# Fitting an antibody to gamma-glutamylcyclotransferase

This site on a Pseudomonadota gamma-glutamylcyclotransferase mixes arginines and acidic residues with tyrosines, leucines and glycine-rich loops. A binder must cover the oily patches while compensating polar groups for the water they lose. All structures and binding effects here are computed, not measured.

Target sequence: MNDRLFVYGTLLPGSPHPLARRLAAESDDLGPAQVPGLLYDLGGYPGLRHQPGTPARVQGRLLRLHDPGRSLPWLDAYEGCSPRDPRPHEYRRVELPVQTAQGDRVTAWAWLWQGLPRGRLIAGGDWLASVSRGES

Starting antibody Fv: VH: QVQLQQPGAELVKPGASVKLSCKASGYDSDYYNFNWVKQRPGQGLEWIGNIVSYEDEIHYNEKFKNKATLTVDTSSSTAYMQLSSLTSDDSAVYYCANFDTYDGYWGQGTLVTVSA VL: DIVMTQAAPSVPVTPGESVSISCRSSKSLVRTKGGTFLYWFLQRPGQSPQLLIYRASNRYSGVPDRFSGSGSGTAFTLRISRVEAEDVGVYYCLQDTQYPDTFGAGTKLELK

In silico complex, binder last:
């Protein structure tokens, strides 16, 4: 099972969300990474739309899960896409190529947003930066 | 301040087509999600469709799929809706609007009158 | 299609009174993380609609604090305390969760 995870939103290291702390305890932070796509502000949480051919980038971090069999089920529950969650799901877990800061391509798990493309676009694709500006 | 500018009125004959415009100004971003809404005299609001420039997506209410054609010119920040094969049922005010996570701006509307 | 129902076509009110306007959806508008794209608009006579409330409960900038939105799931309420003469018009709810977007039929607020 793939142990790489790309996080871009409320689960980022440095996010105040309590589950970001749990994820940090269950993983190693491998550093900055990005994917081609659009990042939407959905009202206090973000949504990633993956677009391989676009110049736009979503900023995040690559994590290594200590035990993917333990972590992925509760992450799926948090994202509302576990087998028990009612359909349709707002997020879908996929594997996608992630570009590291060193230029490597790594296949990692990520949750893609499946909602209407009606959120407010976050310029620069950087969730924590957008939340810090909104706080001022 | 965000503004959506629409011409005030169009008088057209049955069977003709008309192309309505909606020019956006005052946006801090190049993201455009133009919605079109119909309101017949004394009646409620009906969503026609939208065009999302970033996603290259156009969505129509099935009721209008064969009536309305949506386009956008991103260089001028202007959306267009063409209404075809006009009948008296198409006489209405047509609004453009932008809805997002934090906002909902409306143009002033274009009154389309279809008259023999 | 999600049907949005505003059961009262009109509500008479005396200035200074409080009123509530309801809107119900035929399907839950709940999103996984609790966001609900439900809007309230006011259309005054001869004007285009204007935003009052976004995401069910958030007052838009410049809207007086006598306007408030509440509700989740399938049931939503716009409350107007201390109604003023300028509040007359038609109030619409809109769901923006699923295509096609759908409006309620409107509730007209009238002075007695």
């Amino acid at each position: 099972m793939n142990d790489r995870l790309f996080v871009y939103g409320t689960l980022l290291p440095g996010s105040p969300h309590p589950l970001a702390r749990r994820l940090a305890a269950e993983s190693d932070d491998l550093g900055p990474a990005q994917v081609p796509g659009l990042l939407y502000d959905l009202g206090g949480y973000p949504g990633l739309r993956h677009q391989p051919g676009t110049p736009a980038r979503v900023q995040g971090r690559l994590l290594r899960l200590h035990d993917p069999g333990r972590s992925l089920p509760w992450l799926d529950a948090y994202e509302g896409c576990s087998p028990r969650d009612p359909r349709p799901h707002e997020y879908r877990r996929v594997e996608l190529p992630v570009q590291t800061a060193q230029g490597d391509r790594v296949t990692a798990w990520a949750w893609l947003w499946q909602g209407l493309p009606r959120g407010r676009l976050i310029a620069g694709g950087d969730w924590l930066a957008s939340v810090s500006r909104g706080e001022s | 301040q965000v503004q959506l500018q629409q011409p005030g009125a169009e008088l057209v004959k049955p069977g003709a087509s008309v192309k309505l415009s909606c020019k956006a100004s005052g946006y801090d971003s190049d993201y455009y999600n133009f919605n079109w809404v119909k309101q017949r005299p004394g009646q409620g609001l009906e969503w026609i469709g939208n065009i999302v420039s970033y996603e290259d997506e156009i969505h129509y209410n099935e009721k209008f799929k064969n009536k309305a054609t949506l386009t956008v010119d991103t260089s001028s920040s202007t959306a267009y809706m063409q209404l075809s094969s006009l009948t008296s049922d198409d006489s209405a005010v047509y609004y453009c609007a932008n809805f997002d996570t934090y906002d909902g701006y409306w143009g002033q509307g274009t009154l389309v009158t279809v008259s023999a | 299609d999600i049907v949005m129902t505003q059961a009262a076509p009109s509500v008479p009110v005396t200035p200074g009174e409080s009123v509530s306007i309801s809107c119900r959806s035929s399907k839950s508008l709940v999103r996984t993380k609790g966001g609900t794209f439900l809007y309230w608009f006011l259309q005054r006579p001869g004007q285009s609609p204007q935003l009052l409330i976004y995401r069910a409960s958030n007052r838009y900038s410049g809207v007086p604090d006598r306007f408030s939105g509440s509700g989740s799931g399938t049931a939503f309420t716009l409350r107007i305390s201390r109604v003023e003469a300028e509040d007359v018009g038609v109030y619409y709810c809109l769901q923006d969760t699923q295509y096609p977007d759908t409006f309620g039929a409107g509730t007209k607020l009238e002075l007695k």

H: and L: mark the binder's heavy and light chains, each numbered sequentially; unprefixed residues belong to the target. Each candidate is built on the running best and compared with it.

## The R49 and Y45 flanks

H:E57 forms a salt bridge with R49, and L:Q98 grazes L116. Is H:E57->N with L:Q98->Y an upgrade or a downgrade for predicted binding? A large downgrade. The asparagine only brushes R49 and P117, and the tyrosine only brushes L116 and R118. Losing the charge pair probably hurts, though either edit could be responsible.

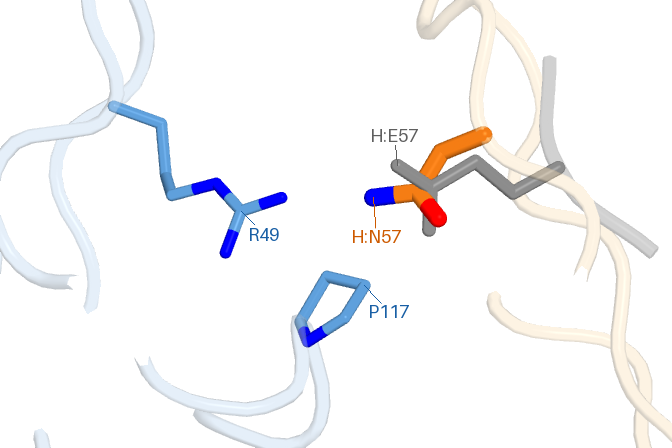
H:E57->N near R49 and P117, with the old side chain gray, the new one orange and target residues blue. In every panel, a dashed line is a polar contact in that particular model; the discussion ignores those that don't recur across predictions.

L:G35 makes faint contact with Y45. Does L:G35->S improve or spoil modelled binding? It spoils it. Serine packs against Y45 and hydrogen-bonds to it, but the antibody sits differently. In this background, the local gain may not pay for the rearrangement.

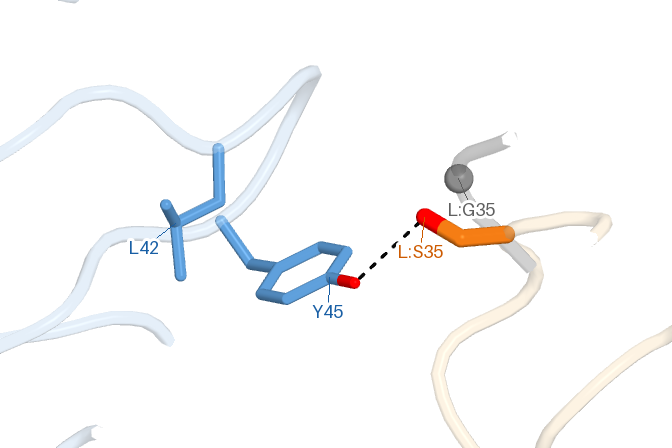
L:G35->S near L42 and Y45.

## Around Y40 and D41

H:Y31 rests on Y40 and L121 and hydrogen-bonds to the P117 backbone, while H:F99 skims R118. With H:Y31->L and H:F99->I, is the binder expected to hold on differently? Yes, it loses hold. Leucine keeps only L121, and isoleucine finds no steady partner. The aromatic rings may supply reach that these branched side chains lack.

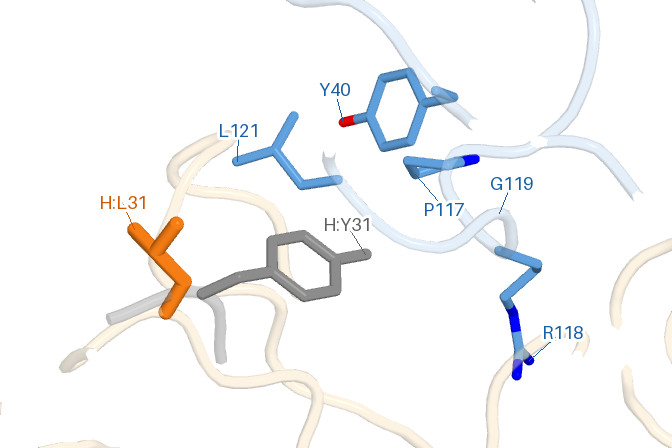
H:Y31->L with Y40, P117, R118, G119 and L121.

H:Y54 packs against L121, and L:T97 grazes L116. Is H:Y54->W with L:T97->M a predicted upgrade or downgrade? A steep downgrade. Tryptophan packs against L38 and Y40 and hydrogen-bonds to Y40, while methionine adds little. Neighbouring H:Y31 and H:E55 lose contacts with P117, perhaps through crowding.

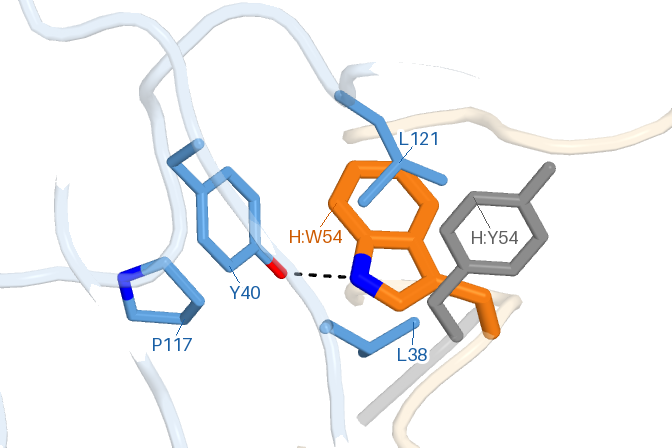
H:Y54->W with L38, Y40, P117 and L121.

H:D103 pairs its charge with R120. Does H:D103->A, together with H:Y54->W at the L121 contact, improve or spoil computed binding? It spoils it. The antibody shifts, taking tryptophan to Q114 and leaving alanine just within reach of L116. Either the added bulk or the missing salt bridge could unsettle the pose.

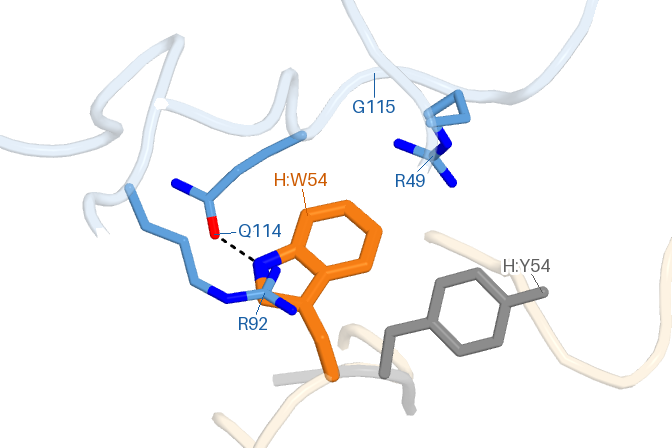
H:Y54->W near R49, R92, Q114 and G115, with the old binder laid onto the new pose.

H:Y102 hydrogen-bonds to D41 and lies against D41, G43 and R120. Does H:Y102->R change the predicted grip? Yes, it weakens greatly. The model cannot place the antibody with confidence. Arginine could in principle pair with D41, but the site may need tyrosine's particular combination of ring and hydroxyl.

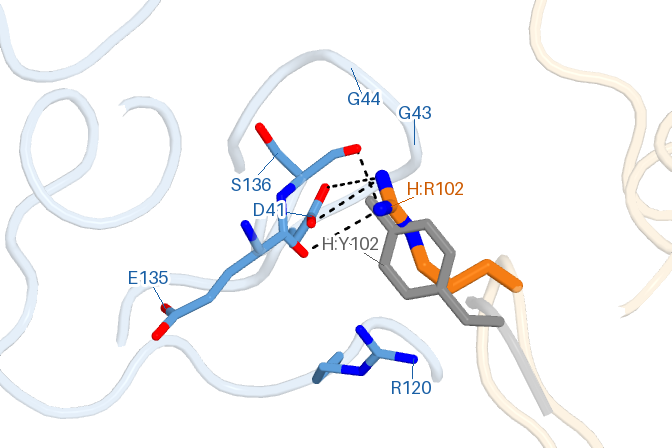
H:Y102->R with D41, G43, G44, R120, E135 and S136.

H:E55 forms a salt bridge with R49, hydrogen-bonds to Y40 and Q51, and touches L38 and P117. L:Y99 covers L116 and R118. Is H:E55->L with L:Y99->M an expected upgrade or downgrade? A downgrade. Leucine packs against L38 and Q51, and methionine keeps only L116. Dismantling the glutamate's polar network is a plausible cost, though the edits are not separated.

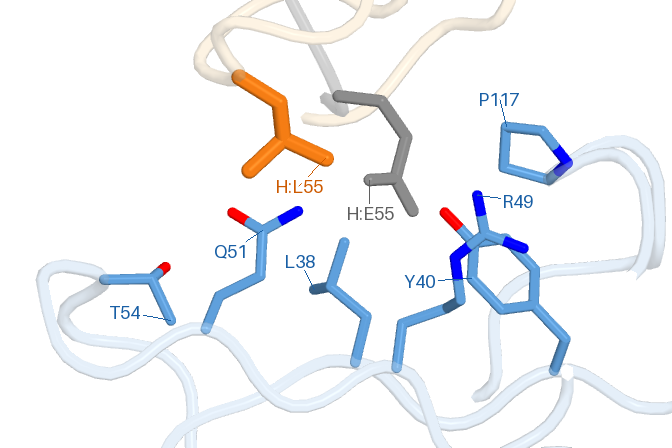
H:E55->L with L38, Y40, R49, Q51, T54 and P117.

Does L:G35->N, at the glycine that brushes Y45, improve or spoil predicted binding? It spoils it. Asparagine hydrogen-bonds to the L42 and G43 backbones, but L:R31 and L:T32 lose their polar links to E90. Accommodating the amide may displace this light-chain loop.

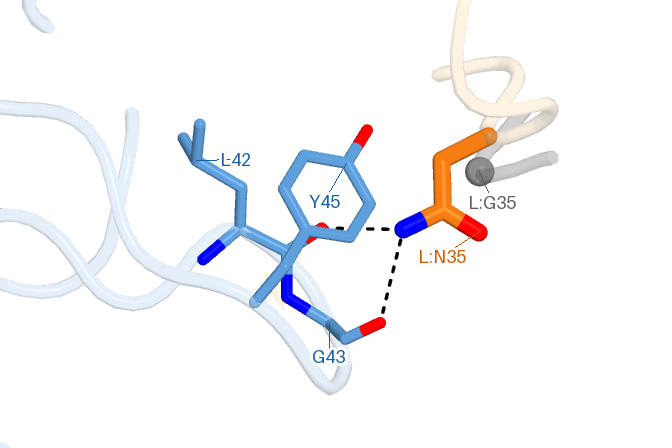
L:G35->N with L42, G43 and Y45.

## The arginine loop and its neighbours

L:D96 packs against R118 and forms a salt bridge with it; H:G104 has no steady contact. With L:D96->G and H:G104->A, does the modelled hold change? Yes, it holds on better, and this candidate becomes the running best. Glycine makes a backbone hydrogen bond to R118, and the L:G35 backbone gains one to Y45. Alanine still has no steady partner. Removing the aspartate may let R118 settle closer, or alanine may steady its own loop.

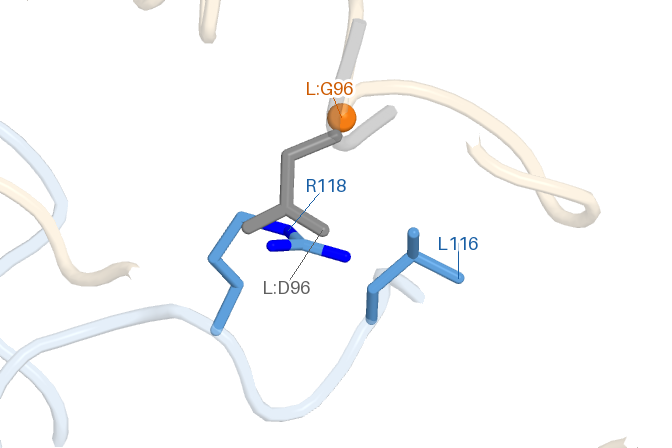
L:D96->G beside L116 and R118.

L:T97 sits at the edge of L116. Is L:T97->L a computed upgrade or downgrade? A large downgrade. Leucine makes no lasting contact, and the hydrogen bonds from H:E55 to Q51 and L:G35 to Y45 disappear. Since methionine also appeared in a poor candidate, threonine may help shape the loop.

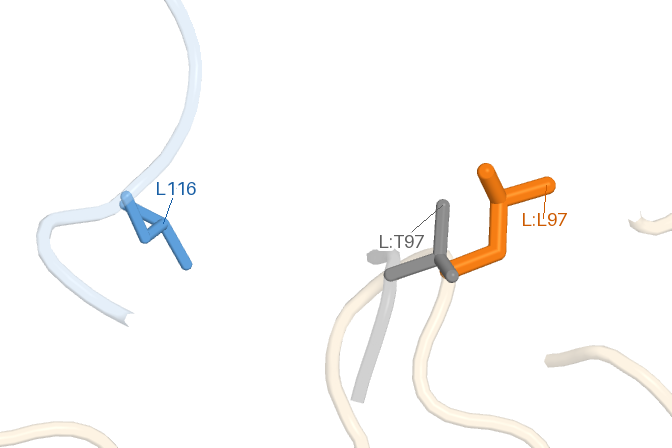
L:T97->L near L116.

H:Y102 still contacts D41 and R120, and L:Y39 skims R118. Does H:Y102->K with L:Y39->W improve or spoil expected binding? It spoils it. Lysine forms a salt bridge with D41 and hydrogen-bonds to the E135 backbone, but no longer packs against R120. Tryptophan remains peripheral. A charge pair seems not to replace the ring, though the second edit clouds the comparison.

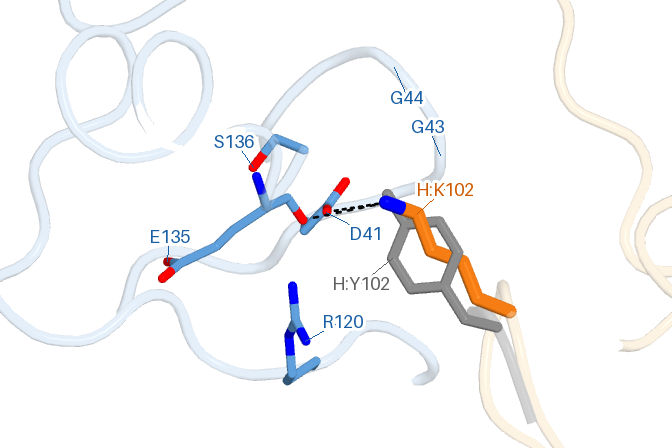
H:Y102->K with D41, G43, G44, R120, E135 and S136.

If H:Y102->W puts a different ring against D41 and R120, does the predicted grip change? Yes, it is far weaker, and no reliable pose emerges. Aromatic character alone appears insufficient: tryptophan is bulkier and lacks the hydroxyl.

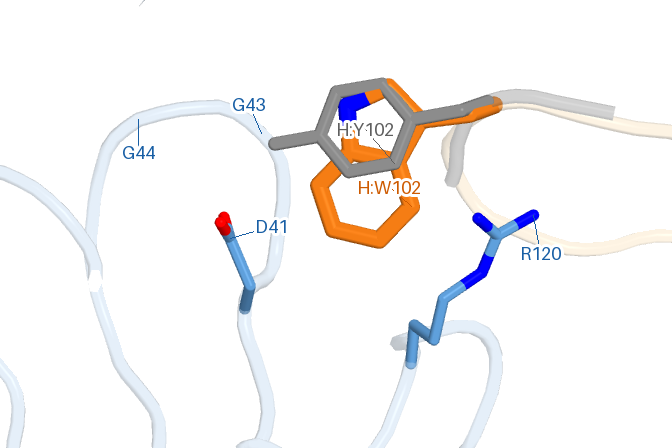
H:Y102->W with D41, G43, G44 and R120.

## From E90 across the centre

L:R31 packs against E90 and pairs with its charge. Is L:R31->L a predicted upgrade or downgrade? An upgrade, and it joins the running best. Leucine keeps the packing without the salt bridge. The contacts do not explain the gain, though an exposed charge pair can be worth little against competition from water.

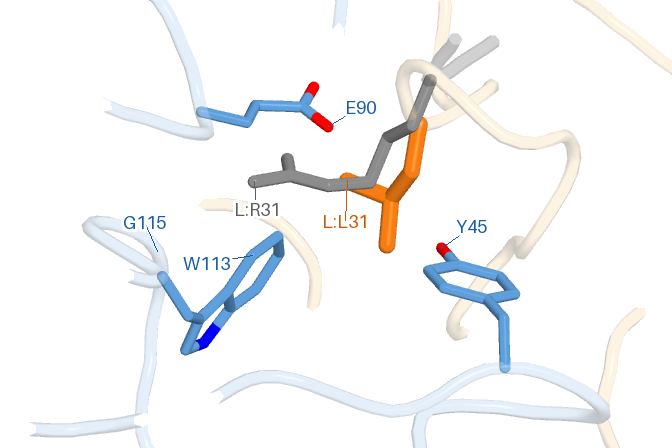
L:R31->L with Y45, E90, W113 and G115.

H:Y31 contacts Y40, L121 and the P117 backbone, while H:Y102 contacts D41 and R120. Does H:Y31->F with H:Y102->L improve or spoil modelled binding? It spoils it badly. Phenylalanine keeps only L121, leucine lies against R120 and E135, and H:D100 loses its salt bridge to R120. Both hydroxyls are gone, which probably matters, but their shares are unknown.

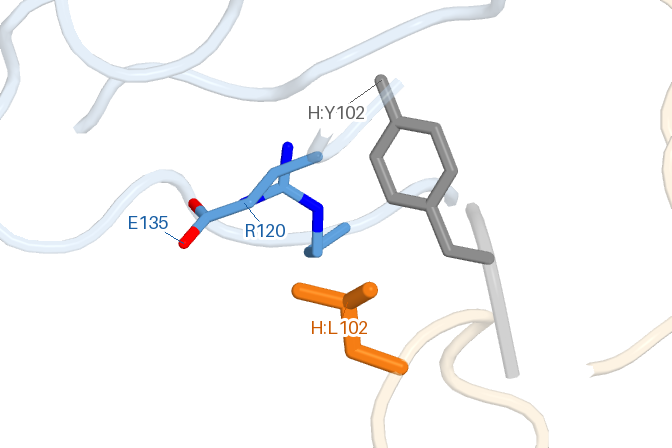
H:Y102->L near R120 and E135, with the old binder laid onto the new pose.

H:F99 now packs against R118, and the L:G35 backbone hydrogen-bonds to Y45. With H:F99->Y and L:G35->S, is the binder expected to hold on differently? Yes, it holds on better, and both edits are kept. Tyrosine stays on R118, while serine keeps the Y45 bond, packs against that residue and hydrogen-bonds to the L42 backbone. H:N35 gains a hydrogen bond to R118, and H:D103 regains its salt bridge to R120. Serine alone fared worse earlier, so it may depend on the intervening edits, or tyrosine may supply the gain.

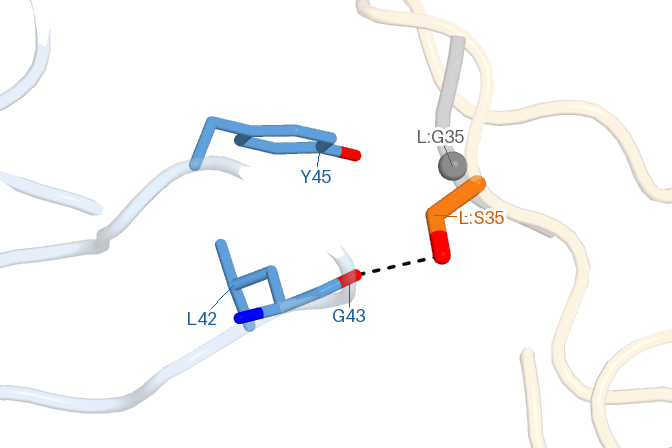
L:G35->S with L42, G43 and Y45.

## The assembled interface

This last candidate is the overall best, carrying H:F99->Y, H:G104->A, L:R31->L, L:G35->S and L:D96->G. It is predicted to bind far better than the start, with a confidently modelled interface.

Final sequence: VH: QVQLQQPGAELVKPGASVKLSCKASGYDSDYYNFNWVKQRPGQGLEWIGNIVSYEDEIHYNEKFKNKATLTVDTSSSTAYMQLSSLTSDDSAVYYCANYDTYDAYWGQGTLVTVSA VL: DIVMTQAAPSVPVTPGESVSISCRSSKSLVLTKGSTFLYWFLQRPGQSPQLLIYRASNRYSGVPDRFSGSGSGTAFTLRISRVEAEDVGVYYCLQGTQYPDTFGAGTKLELK

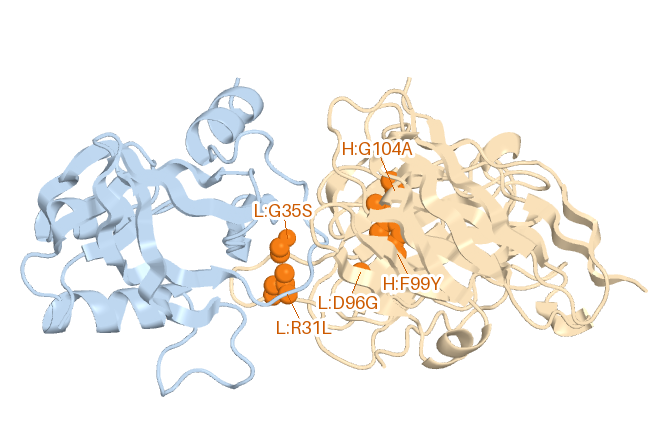
The whole final complex, with the target pale blue, the binder pale orange and changed side chains as orange spheres.

The predictions favor acidic side chains facing the target's arginines: H:E55 and H:E57 at R49, H:D100 and H:D103 at R120, and L:D101 at R118. L:K33 supplies the opposite charge to E79. Support for these pairs comes from combined edits or persistent contacts. Tyrosine is preferred at H:102, between D41 and R120, and probably at H:31, beside Y40 and P117.

Not every salt bridge earns its place. Leucine is favored over arginine at L:31, where it ends up against E90 and W113. The best combination also has glycine at L:96, an aromatic H:99 on R118 and serine at L:35, although that serine depends on context.

The predictions argue against replacing H:Y102, enlarging L:T97, or placing tryptophan at H:54 or asparagine at L:35. A new local contact is worth little here if the surrounding loops lose their fit.